The target was an R3H domain-containing protein from Cyanophyceae.

Target sequence: MTDDPIAAGRVWLENVLALGGFKTTVAAIPSPLAEVATGYWLEIQDHSLSREQVNALLANNAQALDALQYLLNATSNLGQPREAQTAFTLELAGYRKARYAQLQEIAQQVARQVLETGQTVEIQSLTAAERRVVHTLVKTLSDRLETFSHGEEPDRRLVVQLKQQEPRALPLA

Starting minibinder: SWLDDGDDGSDEYIIKKSISSIFVVFAALSPNDKSILNIAQVALSILRKLQKFFPDSKKVKKAIRYFERVVKIYKSR

The two are predicted to dock like this:
């Protein structure tokens, strides 16, 4: 195993794709959304892939792409302390960028709803990686909000709610 | 969770589902014995790492036995 986890991740992904007949290369870039999630994006070059190959990876809400992402992260990070872990996000044909824009909209809407009504909101149908993204987005939007995951897969959901708030300092009249 | 985020128990389910999702796609697009063997060997590599950290997991143990059988069947072809 190399001392460079980014290069190792790129090589792992290229090798696994090649085993499935996906003959392409992977580019590693620092996360373009560093304020939301640190780590690296691994961009699967799709110009060398057929339409059928791209569609197969993106079918069913990118189930196979998300599976590859999860397995890469598990392989790279298992047994590593938190500070040594590298978070990889897999990109194909703009899918991940579009999905994360959707998650930003969801986070803004949910944060506004909780702040305005005081009522807890639950977000379903997110992957574990997506729950982390939304968690970070909500924290960025307001320090009055907290989130946690609840339930078991596949029904595990992200709970967004108000923190227990300290009383405001009384104004001096 | 292997990311130390308090998500205990979820990783076993997600790993099994993830391997299955990749296996289905790869087998459908390249249904030959070498591709099946290669996918099973990748799955085993991941599962054996997971077993090292969750040695009491029945799901991981069962998945390992399944892919060991796949490797045995397809390695001789």

All structures and outcomes here were computed predictions, and none was tested by experiment.

The first candidate made the binder substitutions Asp5Pro + Asp7Glu + Tyr13Gly. Loop residue Asp7 had formed salt bridges with target Arg131 and Arg156, Tyr13 in helix 1 had rested on target Glu153 and Pro154, and Asp5 had no stable partner. The trio made predicted binding weaker. None of the new residues held the target, and the binder shifted. Losing the salt bridges and the aromatic ring probably contributed.

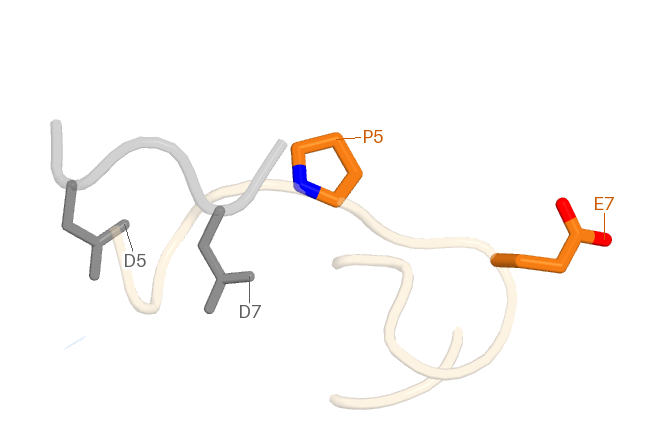
Asp7Glu and Asp5Pro, with the old binder overlaid on the new pose; old side chains are gray, new ones orange and target residues blue, though none is near enough to appear here. Dashes in these pictures mark polar contacts in a single prediction; the discussion ignores those that don't recur across predictions.

Next came Trp2Phe + Leu3Gly + Phe53Asn. In the N-terminal loop, Trp2 had nestled against target Tyr70, Asn73, Ala74 and Asn77, while Leu3 only grazed the surface. Phe53 in helix 2 had covered target Leu78 and Gly79. Predicted binding went down against the incumbent, still the starting design. Phe2 and Gly3 made no lasting contact, and Asn53 reached only Leu78, suggesting that the smaller residues buried less surface.

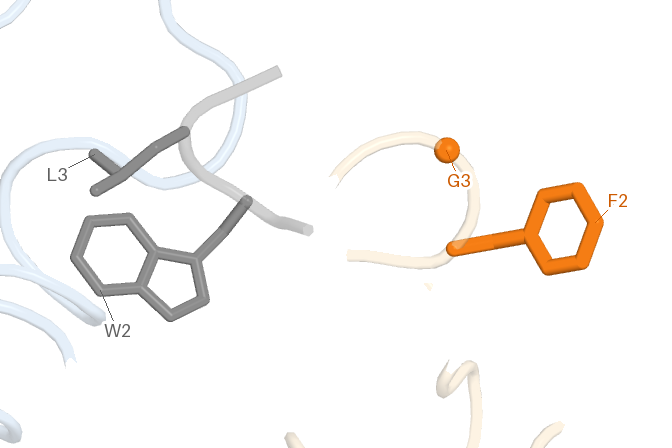
Trp2Phe and Leu3Gly, with the old binder overlaid on the new pose and no target residue nearby.

Tyr13Gly + Ile39Met + Phe53His replaced the rings lying on target Glu153 and Pro154 and on Leu78 and Gly79, along with a non-contacting isoleucine in helix 2. The candidate was predicted to underperform the incumbent. Gly13 let go of the target, His53 kept only Leu78, and Met39 stayed clear. Glycine's flexibility may also have loosened helix 1.

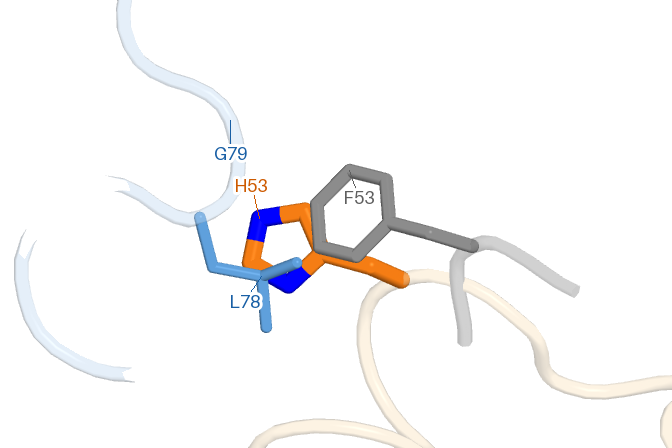
Phe53His beside target Leu78 and Gly79.

Asp5Ser + Asp7Ser + Lys17Ala removed charges from the binder. Asp5 had been free, Asp7 had paired with target Arg131 and Arg156, and Lys17 in helix 1 had brushed target Gln63. When these substitutions entered the incumbent, modelled binding declined. None of the replacements engaged the target. The lost salt bridges were a plausible cause, since neutral serine cannot offset arginine's charge.

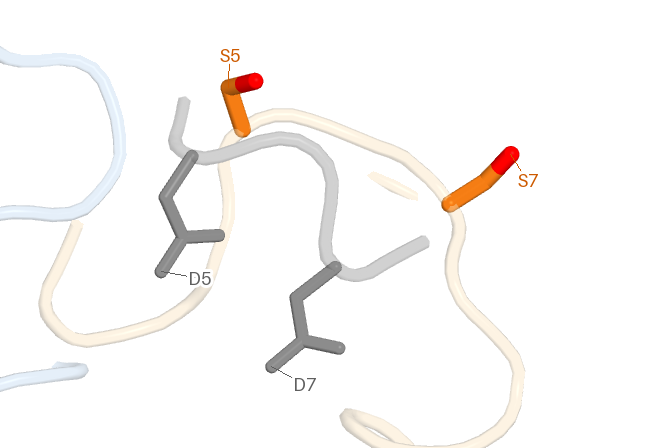
Asp7Ser and Asp5Ser, with the old binder overlaid on the new pose and no target residue in range.

In Tyr13Gly + Pro31Lys + Lys75Glu, only the tyrosine had touched the target, at Glu153 and Pro154. Pro31 sat in a loop and Lys75 in helix 3. The combination reduced predicted binding. The new residues found no partners, and binder Trp2 lost its packing against target Tyr70. Tyr13Gly had now appeared in three weaker predictions, which made it a suspect, though it was never tested alone.

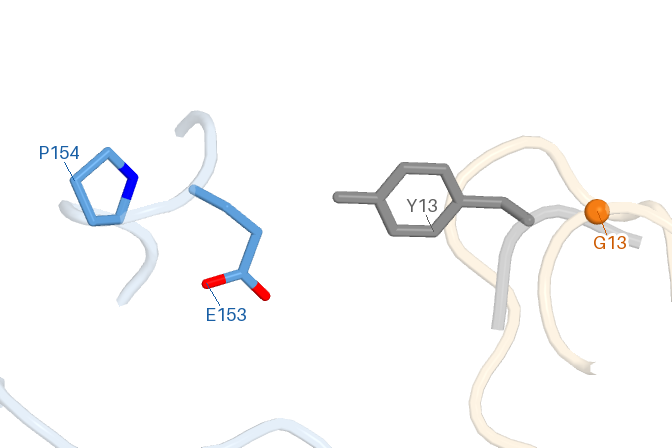
Tyr13Gly beside target Glu153 and Pro154.

Ser21Glu + Ser30Gly + Phe53Tyr followed. Ser21 in helix 1 had hydrogen-bonded to target Gln63 and loop residue Ser30 to the backbone of target Gly20, while Phe53 had lain on target Leu78 and Gly79. The set made computed binding weaker. Tyr53 preserved the ring's contacts, but Glu21 touched Gln63 without a hydrogen bond and Gly30 disengaged. Those missing bonds may explain the drop, along with binder Asp7 approaching the like-charged target Glu152.

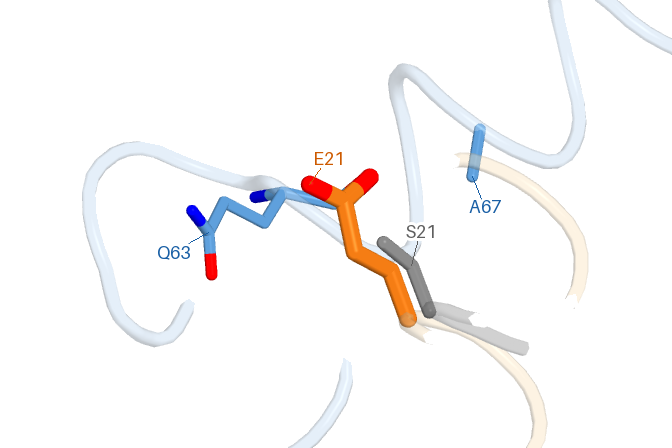
Ser21Glu beside target Gln63 and Ala67.

Leu29Arg + Ile46Leu + Phe53Ile altered hydrophobic contacts on two helices. Leu29 in helix 1 had met target Phe22, Gln53 and Ala56. In helix 2, Ile46 had met target Trp12 and Leu71, and Phe53 target Leu78 and Gly79. Predicted binding fell relative to the incumbent. Arg29 lost Gln53, Leu46 traded Trp12 for target Thr75, and Ile53 lost Gly79. A charged arginine probably suited the nonpolar Phe22 and Ala56 poorly.

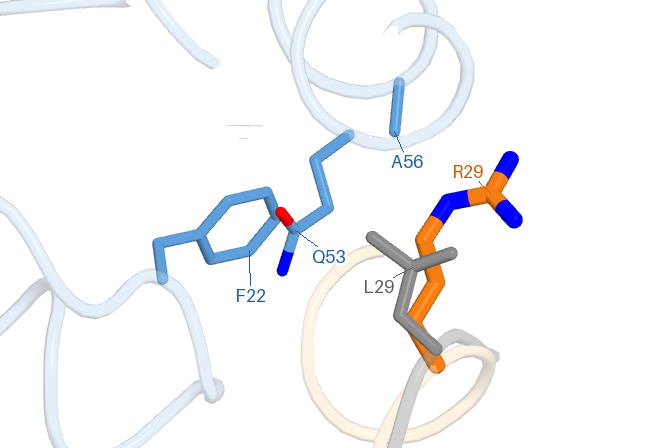
Leu29Arg beside target Phe22, Gln53 and Ala56.

Asp7Glu + Ser21Glu + Ser35Thr changed the partner of target Arg131 and Arg156, the serine bonded to target Gln63, and a helix 2 serine that skimmed target Leu19. This candidate was predicted to outperform the incumbent and replaced it, carrying all three substitutions forward. Glu7 kept the Arg156 salt bridge, Glu21 hydrogen-bonded to Gln63 this time, and Thr35 had no regular contact. These contacts did not explain the gain, and both glutamates had appeared in losing candidates.

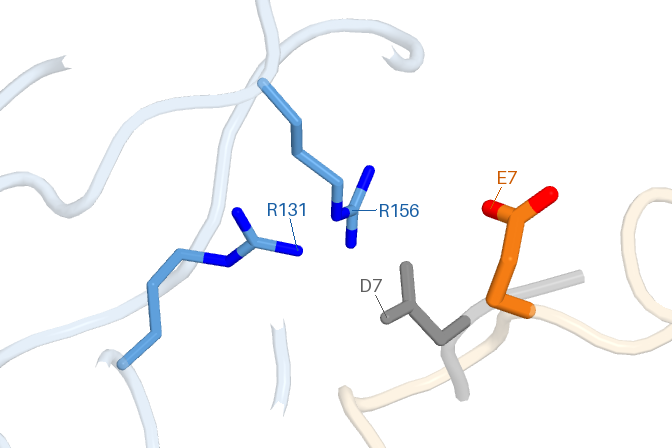
Asp7Glu beside target Arg131 and Arg156.

The new incumbent received Asp4Glu + Leu29Ala + Asn38Leu. Its loop residue Asp4 had engaged target Ala128, Arg131 and Ser149, Leu29 had spanned target Phe22, Glu52, Gln53 and Ala56, and Asn38 in helix 2 had hydrogen-bonded to the backbone of target Leu19. With these substitutions, predicted binding declined sharply. Glu4 detached, Ala29 reached only Phe22, and Leu38 touched Leu19 without the bond. Alanine was probably too short for its patch, though any of these losses could have mattered.

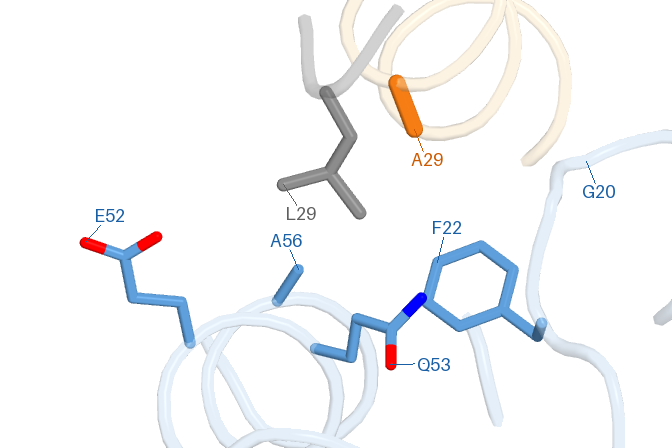
Leu29Ala beside target Phe22, Glu52, Gln53 and Ala56.

Ile22Arg + Ile46Ala + Leu50Met came next. Ile22 in helix 1 had sat against target Ala67, Leu68 and Leu71, while Ile46 and Leu50 in helix 2 had touched target Leu71 and Leu78, respectively. Together they greatly reduced modelled binding. The binder shifted, leaving Arg22 on target Ala67 and Tyr70, away from the leucines. Ala46 retained Leu71, and Met50 added target Ala74. The hydrophobic center of the site likely could not accommodate a charge.

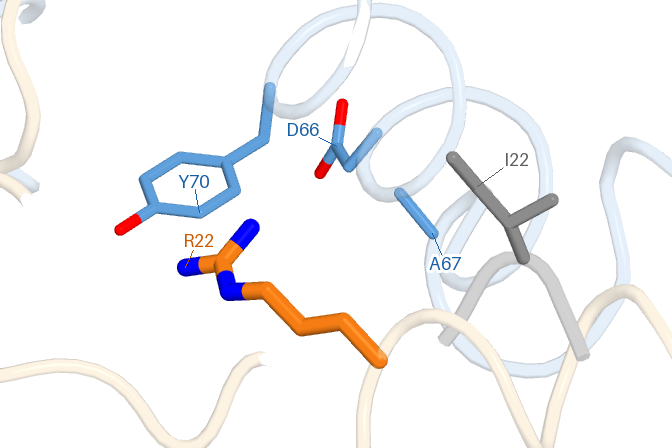
Ile22Arg near target Asp66, Ala67 and Tyr70, with the old binder overlaid on the new pose.

Glu21Ser + Leu29Phe + Ile39Met restored the original partner of target Gln63, enlarged the residue on target Phe22, Glu52, Gln53 and Ala56, and swapped a non-contacting isoleucine. It made predicted binding stronger, and the candidate became the incumbent. Ser21 kept the hydrogen bond, Phe29 kept leucine's partners, and Met39 remained off the interface. Nearby, binder Val25 gained target Phe22, Phe26 gained target Leu17, and Ser30 bonded again to target Gly20. The ring may have filled this patch more snugly, although its effect was not isolated.

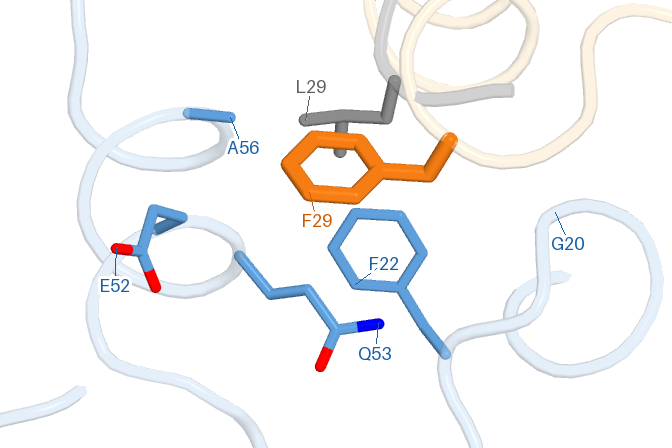
Leu29Phe beside target Phe22, Glu52, Gln53 and Ala56.

Asp4Ala + Asp5Pro + Gly9Pro changed loop residues that had no consistent target contact in this incumbent. Predicted binding was essentially flat, so the incumbent stayed. In a shifted pose, Ala4 met target Arg132 and His135, and Pro5 also met His135. Meanwhile, binder Asp11 and Ile14 lost their hold on target Tyr70, and Ile15 left target Leu71. Gains in the loop may have cancelled losses along helix 1.

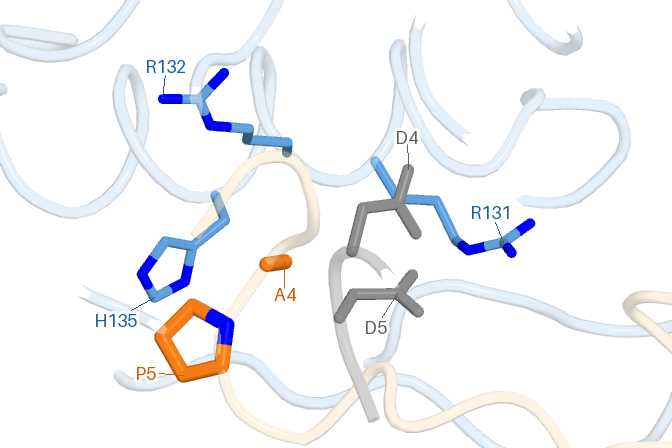
Asp5Pro and Asp4Ala near target Arg131, Arg132 and His135, with the old binder overlaid on the new pose.

Asp5Tyr + Glu7Lys + Phe26His reached into both the loop and helix 1. Asp5 had been free, Glu7 had grazed target Glu153, and Phe26 had lain among target Val16, Leu17, Leu19, Gly20 and Phe22. The candidate was predicted to perform much like the incumbent and was not kept. The binder moved and His26 lost the patch, but Tyr5 settled against target Asn73, Ala87 and Phe88 and hydrogen-bonded to Thr89. Lys7 made only glancing contacts. The tyrosine may have compensated for the lost phenylalanine.

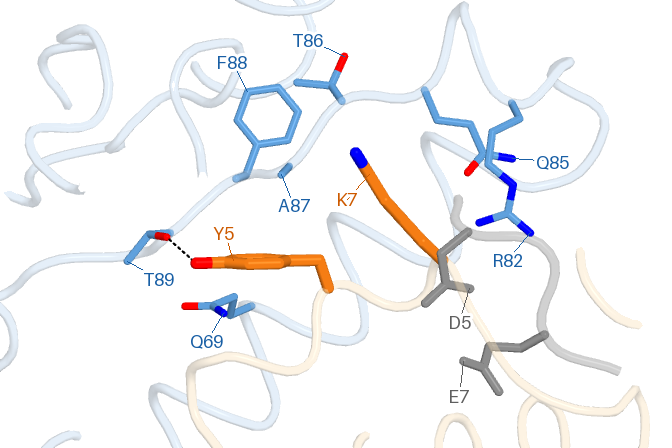
Asp5Tyr and Glu7Lys near target Gln85, Thr86, Ala87, Phe88 and Thr89, with the old binder overlaid on the new pose.

Leu3Phe + Glu7Asp + Asn38Lys replaced loop residues that had lightly touched target Arg82, Gln85 and Glu153, plus the asparagine resting on target Leu19. When they were introduced, computed binding declined. Phe3 reached target Tyr70 and Asn73 and Lys38 stayed on Leu19, but Asp7 sat near target Glu152, and binder Phe26 lost target Leu17. Charge repulsion in this pose and disturbed packing may have outweighed the new ring's contacts.

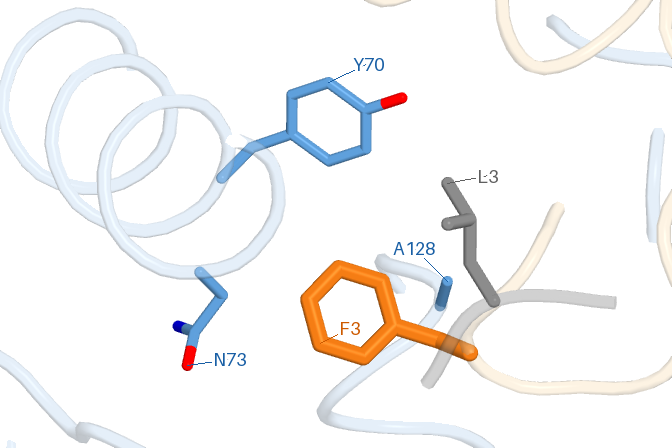
Leu3Phe near target Tyr70, Asn73 and Ala128, with the old binder overlaid on the new pose.

Ile14Lys + Phe29Arg + Lys49Arg altered helices 1 and 2. Ile14 had leaned on target Tyr70, Phe29 had covered the patch around target Phe22, and Lys49 had hydrogen-bonded to target Thr75 while touching Leu78. The substitutions steeply reduced predicted binding. Lys14 still met Tyr70, but Arg29 lost target Glu52 and Arg49 lost the Thr75 bonds. Arginine at position 29 again looked like a poor substitute for a hydrophobic residue, though the missing bonds could share the blame.

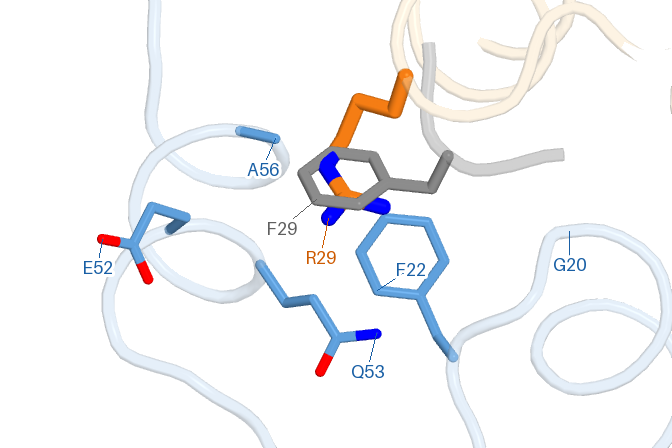
Phe29Arg beside target Phe22, Glu52, Gln53 and Ala56.

The best design overall was the eleventh candidate, predicted to bind far better than the start. With position 21 back to serine, its net substitutions were Asp7Glu + Leu29Phe + Ser35Thr + Ile39Met.

Final sequence: SWLDDGEDGSDEYIIKKSISSIFVVFAAFSPNDKTILNMAQVALSILRKLQKFFPDSKKVKKAIRYFERVVKIYKSR

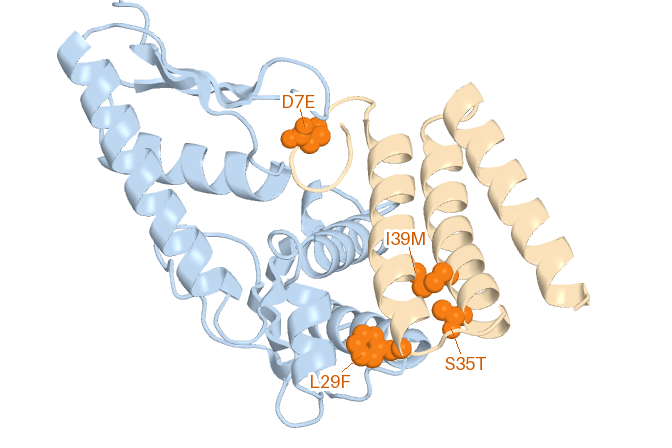
The final complex, with the target pale blue, the binder pale orange and the side chains that differ from the start as orange spheres.

The predictions favored a largely hydrophobic face on binder helix 1. Ile15, Ser18, Ile19 and Ile22 gathered around target Leu71, supported by Ile46 from helix 2, while Val25, Phe26 and Phe29 surrounded target Phe22. Position 29 did best with a bulky nonpolar side chain. Around this core, the favored design used polar side chains for hydrogen bonds: Asp11 to target Tyr70, Ser21 to target Gln63, Ser30 to the backbone of target Gly20, and Lys49 to target Thr75.

Because substitutions always came in groups, the warnings remain inferences. The predictions argued against arginine at binder positions 22 and 29, alanine at 29, glycine at 13, and giving up the hydrogen bonds at 30 and 49. Every candidate that replaced Phe53 also lost. New contacts in the N-terminal loop brought no predicted gain when helix 1 lost packing in exchange.